# Substitutions in a nanobody against a bacterial thioesterase domain-containing protein

Target, a bacterial thioesterase domain-containing protein: MWETRIYYGDTDAGGVIYYANYLRYFEKSWFEYLAARGLSLVDWEKQGIYFIIKRVEVDYISPARYGEIIQVQTDVAQVTRASFTFHHRVILKDSGRLIAEGKNQMVCITVEGKLRRFPPEFLGRLQERGE

Starting nanobody, numbered sequentially along the chain: QVQLVESGGGSVQAGGSLRLSCAASGVISYISQMGWFRQAPGKQREFVAAITIKFGSAYYADSVKGRFTITRDNAKNTMYLQMDSLKPEDTAVYYCNAGYSKNYRDPKDYWGQGTQVTVSS

Modelled complex:
């Protein structure tokens, strides 16, 4: 789980989180998900194994404003050798109000950009309980 | 514009089970999340569990993880909370909640009347 206070620079002219910033919050959350399981994308890339987000879905439910604290909760689903999906839920810390939901579909590619299967050891650690 | 009707509360011995239900009616197409909160005497209302409508993701407070299960019957617009391995500390009034987002900048919450759950030692 990842949380942050919302600062002025996170907001649009209307004083709510600028819609595109949710994608950055999702990235920070799934980065921490992987880190908790000992997975470093930089280390895998040194072996010529690259990870990309192929598809993003976001549902914007209600606003969050300057000074509020959000929590991003992330888990994985639909895990295969070819892809898996991060699921994200963004809530207000104080009330539990749902702010947004997101999905990031991750796939694995070669240095030439061709789709490949995830290494079995990556998928094994991906599905462990985090620390 | 949304009505929530709770049922299933009652008294049970420690280690027992109860199943709460919450039926939603009215203008339900803008409900984004349904969930349960509880309030024990002298304490603040606390989050118990929630399920999101579009993605169907379930979330739990740490104190109930592994013991409580939230589900939703889409056809009946009814949410359930299965409460197993109940402890005296679970004694509270349980409130059904629906997050409602017809107007993005004016989100609303709807609440049920509450149902008493009592767990005896």

All structures and binding outcomes here are computed predictions, and none has been checked by experiment.

## A50I

Once A50I is made in CDR2, the predicted interaction stays about as in the starting design. Binder Ala50 only grazes target Arg89, and the larger isoleucine finds no stable partner. Elsewhere, new hydrogen bonds to target Glu101 may offset a lost salt bridge to target Asp59. The starting design remains the current lead.

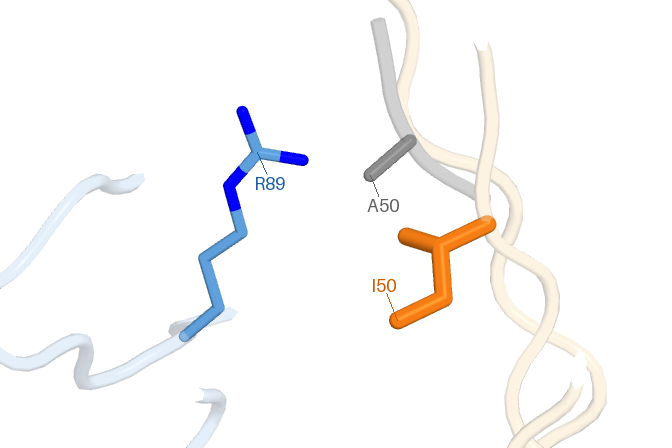
A50I beside target Arg89, with the old side chain in gray, the new one in orange and the target in blue. In every panel, a dashed line is a polar contact in that particular model; the text goes by what most predictions agree on, which may be fewer bonds.

## S32G and Y59L

With S32G in CDR1 and Y59L in CDR2, predicted binding goes down. In the current lead, Ser32 rests on target Ile61, and Tyr59 lies against target Gln73 and Arg89. The mutant gives up a small side chain and an aromatic ring, but cannot be placed reliably, so its contacts are unknown. Neither substitution is kept.

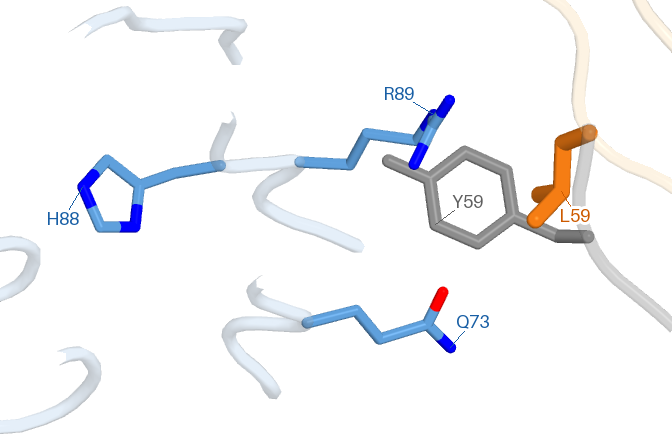
Y59L with target Gln73, His88 and Arg89.

## Y59F

As a result of Y59F, predicted affinity increases, and the mutant becomes the current lead. Binder Phe59 keeps the tyrosine's contacts with target Gln73 and Arg89 and adds Thr74, His87 and His88. Removing the hydroxyl plausibly lets the ring settle against these strands without burying a polar group. Binder Phe47 also reaches target Arg89.

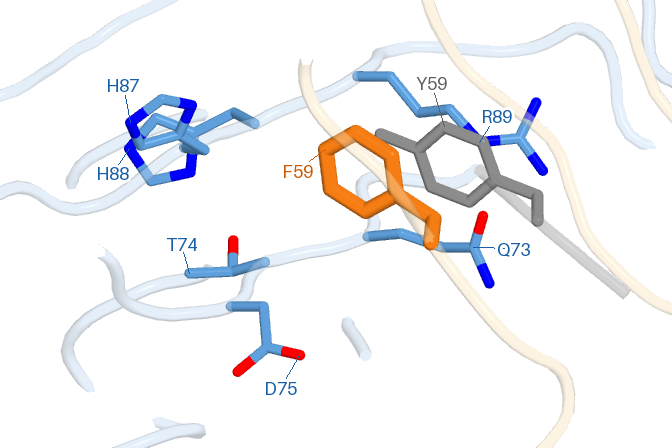
Y59F among target Gln73, Thr74, His87, His88 and Arg89.

## Y104W and D109Y

The CDR3 pair Y104W and D109Y seems to hurt modelled binding severely and is discarded. Binder Trp104 still meets target Ser62 and Pro63 but loses the tyrosine's contact with Ile61. Binder Asp109 forms a salt bridge with target Arg97, whereas neutral Tyr109 only brushes that residue and Ser95. Added bulk, lost charge pairing or both could be responsible.

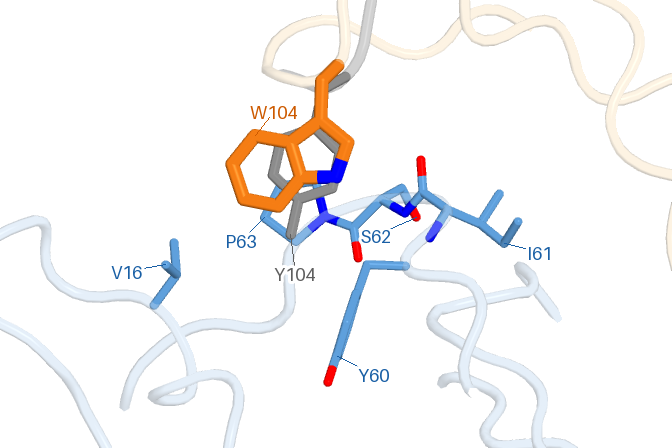
Y104W beside target Tyr60, Ile61, Ser62 and Pro63.

## F55Y and G99M

Once F55Y and G99M are made, the predicted interaction is strengthened, and both are carried forward. In CDR2, Tyr55 stays against target Glu101, Gly102 and Lys103, gives up contact with Glu57 and Val58, and hydrogen-bonds to Asp59 instead of Glu101. In CDR3, Gly99 has no lasting contact, whereas Met99 lies against target Arg97 and Leu98. Covering this surface may help, although the contributions cannot be separated.

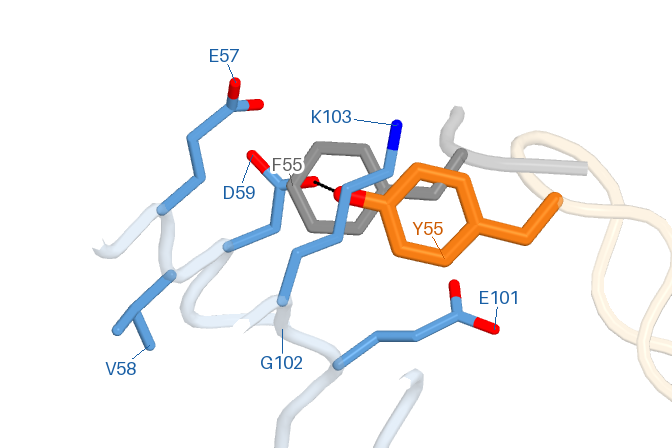
F55Y with target Glu57 to Asp59 and Glu101 to Lys103.

## Q33D, M99W and Y104N

With Q33D, M99W and Y104N, predicted binding goes up, and this mutant becomes the current lead. Binder Trp99 retains target Arg97 and Leu98, reaches Ser62 and hydrogen-bonds to the Leu98 backbone. Its indole offers a broad face and an NH donor, which methionine lacks. In CDR1, Asp33 still touches target Leu98 but loses the glutamine's hydrogen bonds to the Gly96 and Leu98 backbone. Binder Asn104 meets only target Ile61, where tyrosine spans Tyr60 to Pro63.

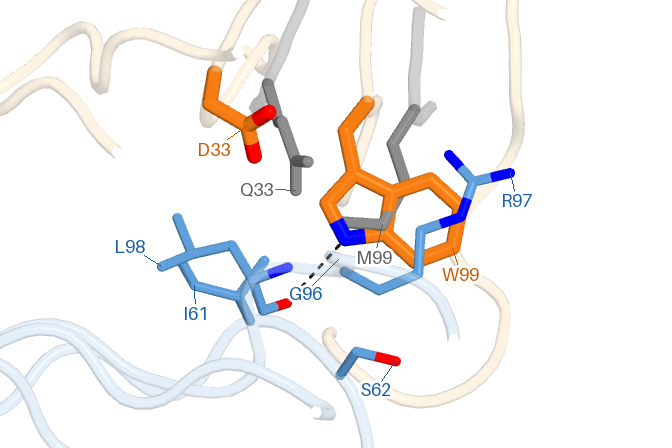
M99W and Q33D with target Ile61, Ser62, Gly96, Arg97 and Leu98.

## W99M

As a result of W99M, predicted affinity decreases sharply, so tryptophan stays. Binder Met99 still touches target Arg97 and Leu98, but the Ser62 contact and the bond to the Leu98 backbone disappear. Framework Phe37 of the binder also leaves target Arg97. This reversion isolates the value of Trp99, which probably comes from its reach and hydrogen bonding.

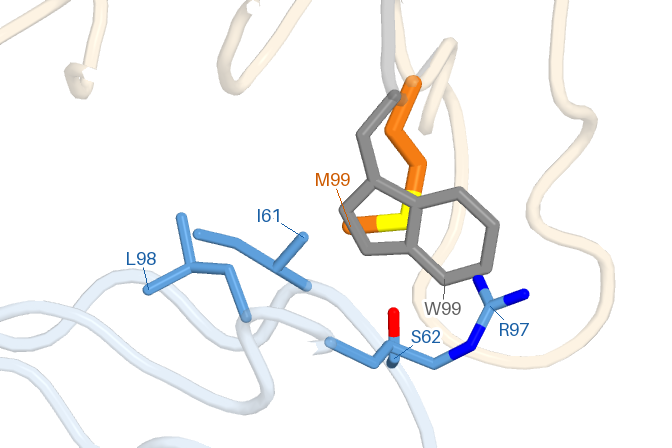
W99M with target Ile61, Ser62, Arg97 and Leu98.

## F59Y, W99M and N104Y

Combining F59Y, W99M and N104Y appears to hurt computed binding greatly, and the current lead stands. Binder Phe59 now sits on target Arg89 and Ile91, and Tyr59 adds a hydrogen bond to the target Gly96 backbone. Binder Tyr104 again covers target Tyr60 to Pro63, while Met99 lacks the tryptophan's additional contacts. W99M is damaging alone and could suffice to explain the drop.

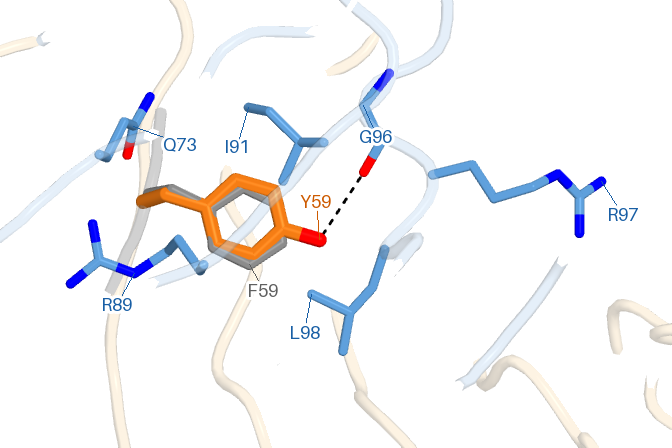
F59Y near target Arg89, Ile91 and Gly96.

## S32K, S101G and P107H

Once S32K, S101G and P107H are made, the predicted interaction is badly undermined, and none is kept. In the current lead, Ser32 and Ser101 touch target Ile61, with Ser101 bonding to its backbone, and Pro107 rests on target Ser62. Lysine or histidine might crowd this loop and glycine might loosen CDR3, but no dependable complex emerges to show it.

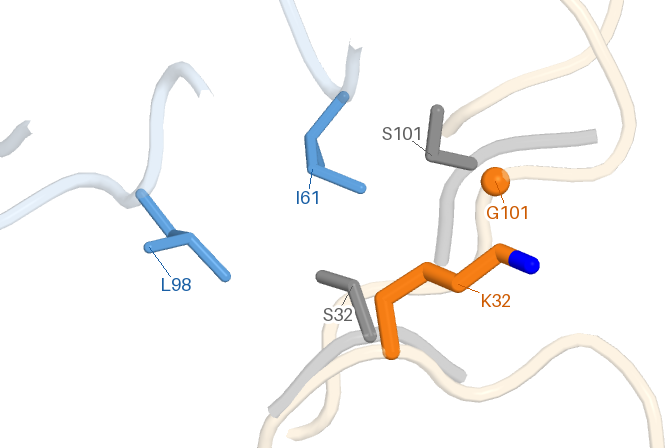
S32K and S101G laid onto the earlier design's pose, with target Ile61 and Leu98.

## W99M and N104Y

With W99M and N104Y, predicted binding goes down steeply, leaving the current lead unchanged. Binder Met99 again loses target Ser62 and the Leu98 backbone bond, and binder Ser101 no longer bonds to target Ile61. The wider footprint of binder Tyr104, across target Tyr60 to Pro63, does not compensate.

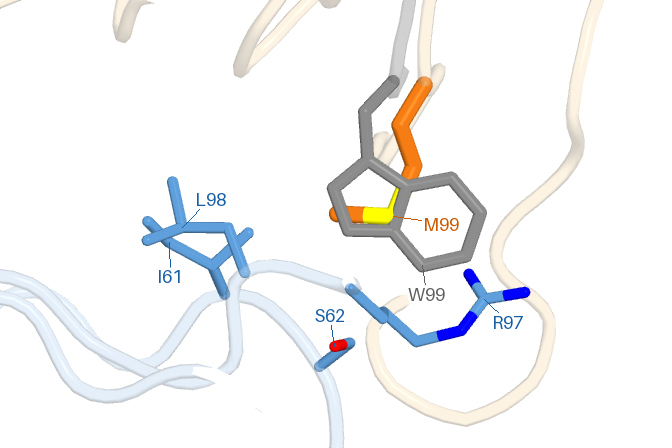
W99M beside target Ile61, Ser62, Arg97 and Leu98.

## F59Y, W99L and N104Y

As a result of F59Y, W99L and N104Y, predicted affinity decreases, and the mutant is set aside. The new tyrosines again reach target Gly96 and the stretch from Tyr60 to Pro63. Like methionine, binder Leu99 contacts target Arg97 and Leu98 without reaching Ser62 or bonding to the backbone. Hydrophobicity alone thus seems unable to replace the indole, although leucine is not tested separately.

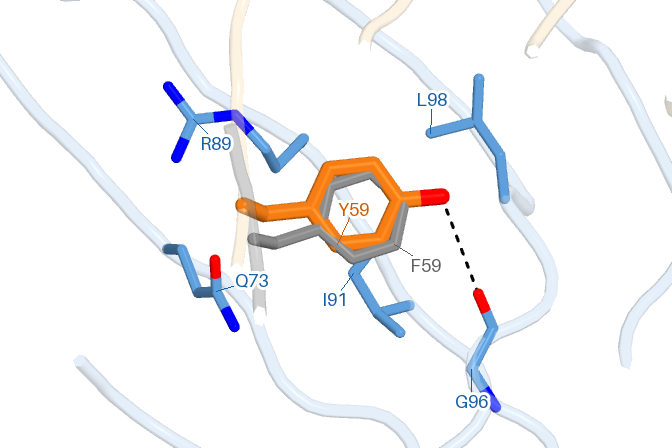
F59Y with target Arg89, Ile91, Gly96 and Leu98.

## K54H

K54H in CDR2 seems to hurt modelled binding severely, so lysine is retained. Binder Lys54 forms a salt bridge with target Asp59. Histidine is shorter and mostly neutral, so it probably cannot sustain that pairing, but the mutant's placement is too uncertain to confirm this.

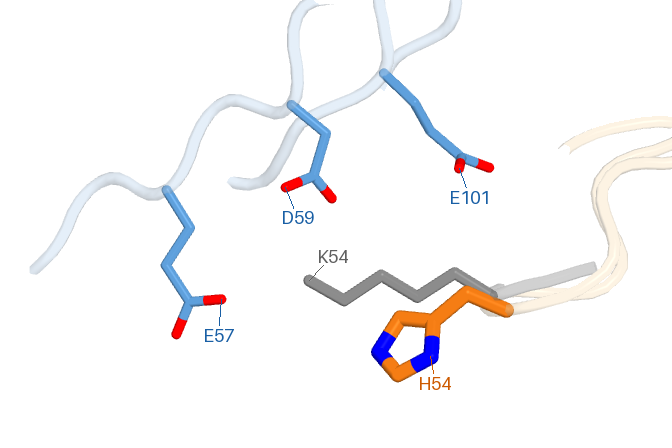
K54H laid onto the earlier design's pose, with target Glu57, Asp59 and Glu101.

## F59Y and N104Y

Once F59Y and N104Y are made, the predicted interaction is greatly weakened even with binder Trp99 present, and both are dropped. Binder Tyr59 adds its bond to the target Gly96 backbone, and Tyr104 extends from target Ile61 to Tyr60, Ser62 and Pro63. The tryptophan loses its packing against target Leu98, but the contacts do not readily explain so large a decline.

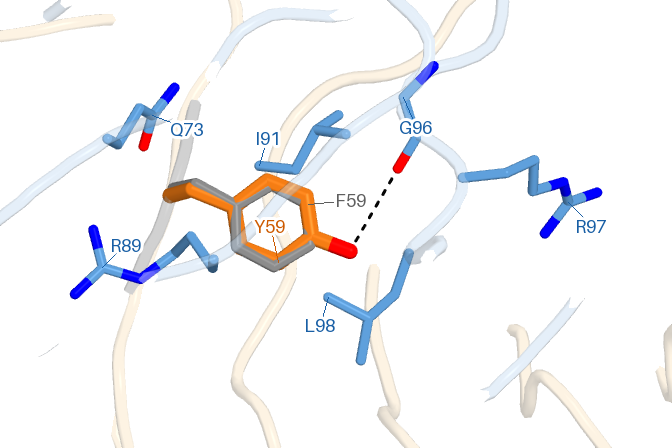
F59Y among target Arg89, Ile91 and Gly96 to Leu98.

## D33Q, F59Y and Y100D

With D33Q, F59Y and Y100D, predicted binding stays about level, and the current lead is kept. Binder Gln33 and Tyr59 bond to the target backbone at Leu98 and Gly96, respectively, while CDR3 position 100 has no persistent contact as either residue. Binder Trp99 again loses its packing against target Leu98, and Ser101 its bond to target Ile61, so these losses can be tolerated. The result points toward N104Y as the liability in the preceding mutant, although the accompanying substitutions could mask a cost of F59Y.

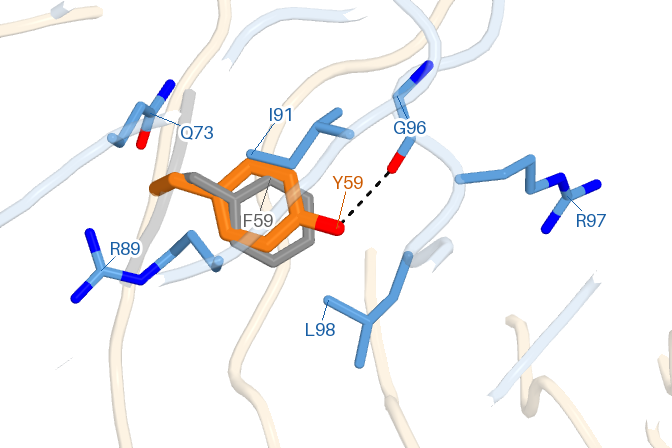
F59Y beside target Arg89, Ile91, Gly96 and Leu98.

## R105Y

As a result of R105Y in CDR3, predicted affinity decreases sharply, and arginine stays. Binder Arg105 makes only glancing contact with target Pro63, and the mutant yields no trustworthy binding geometry. The contacts leave this result unexplained.

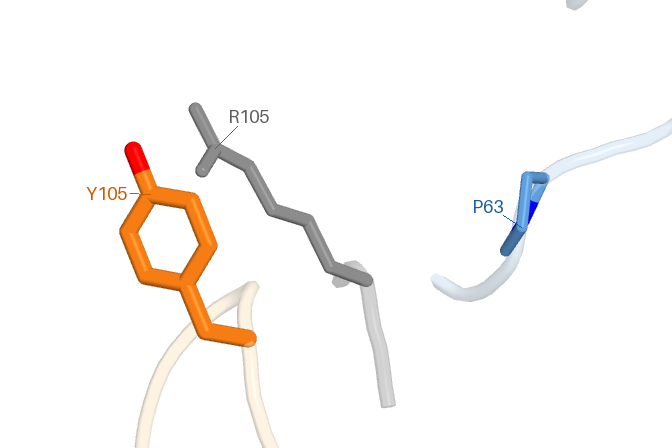
R105Y laid onto the earlier design's pose, with target Pro63.

## T52R, F59N and N104M

Together, T52R, F59N and N104M appear to hurt computed binding greatly and are discarded. In the current lead, Thr52 touches target Leu98 and hydrogen-bonds to Glu101, Phe59 covers target Arg89 and Ile91, and Asn104 meets target Ile61. Arginine may be too long for the threonine's site, and asparagine removes an aromatic face. The mutant has no reliable placement, and no single substitution can be blamed.

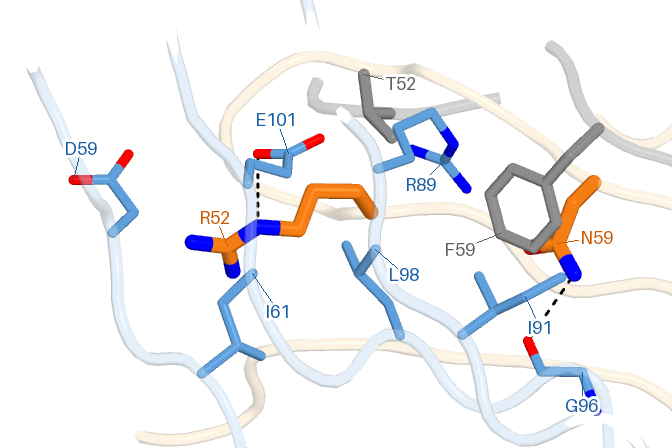
F59N and T52R with target Arg89, Ile91, Leu98 and Glu101.

## The final design

The best design overall is the mutant obtained with Q33D, M99W and Y104N: QVQLVESGGGSVQAGGSLRLSCAASGVISYISDMGWFRQAPGKQREFVAAITIKYGSAFYADSVKGRFTITRDNAKNTMYLQMDSLKPEDTAVYYCNAWYSKNNRDPKDYWGQGTQVTVSS

Relative to the start, it carries Q33D, F55Y, Y59F, G99W and Y104N. Its predicted binding is far better, and its interface is modelled with moderate confidence.

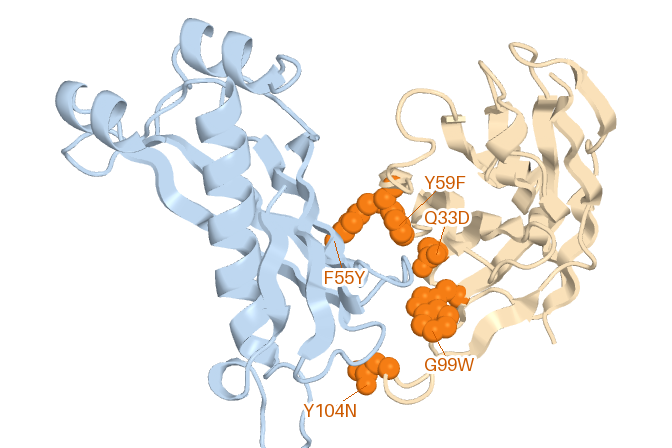
The final complex, with the target in pale blue, the binder in pale orange and side chains that differ from the start as orange spheres.

## What the predictions favor

The predictions most clearly favor tryptophan at binder position 99, where it spans target Ser62, Arg97 and Leu98 and bonds to the backbone. At binder position 59 they favor an aromatic ring against target Arg89, with phenylalanine ahead of tyrosine in the direct comparison. Binder position 54 appears to need a long, positive side chain facing target Asp59, and binder Arg105 is preferred to tyrosine for reasons the contacts do not reveal.

Evidence elsewhere comes from combined substitutions and is weaker. It supports small polar binder residues at 32, 101 and 104 around target Ile61, Thr52 and an aromatic residue at 55 beside target Glu101, and an acidic residue at 109 opposite target Arg97.

The predictions argue against replacing binder Trp99 with an aliphatic side chain, removing the charges that pair with the target, or placing a bulky aromatic residue at binder position 104. Added contacts alone are a poor guide, since several mutants gain them and still fall in predicted binding.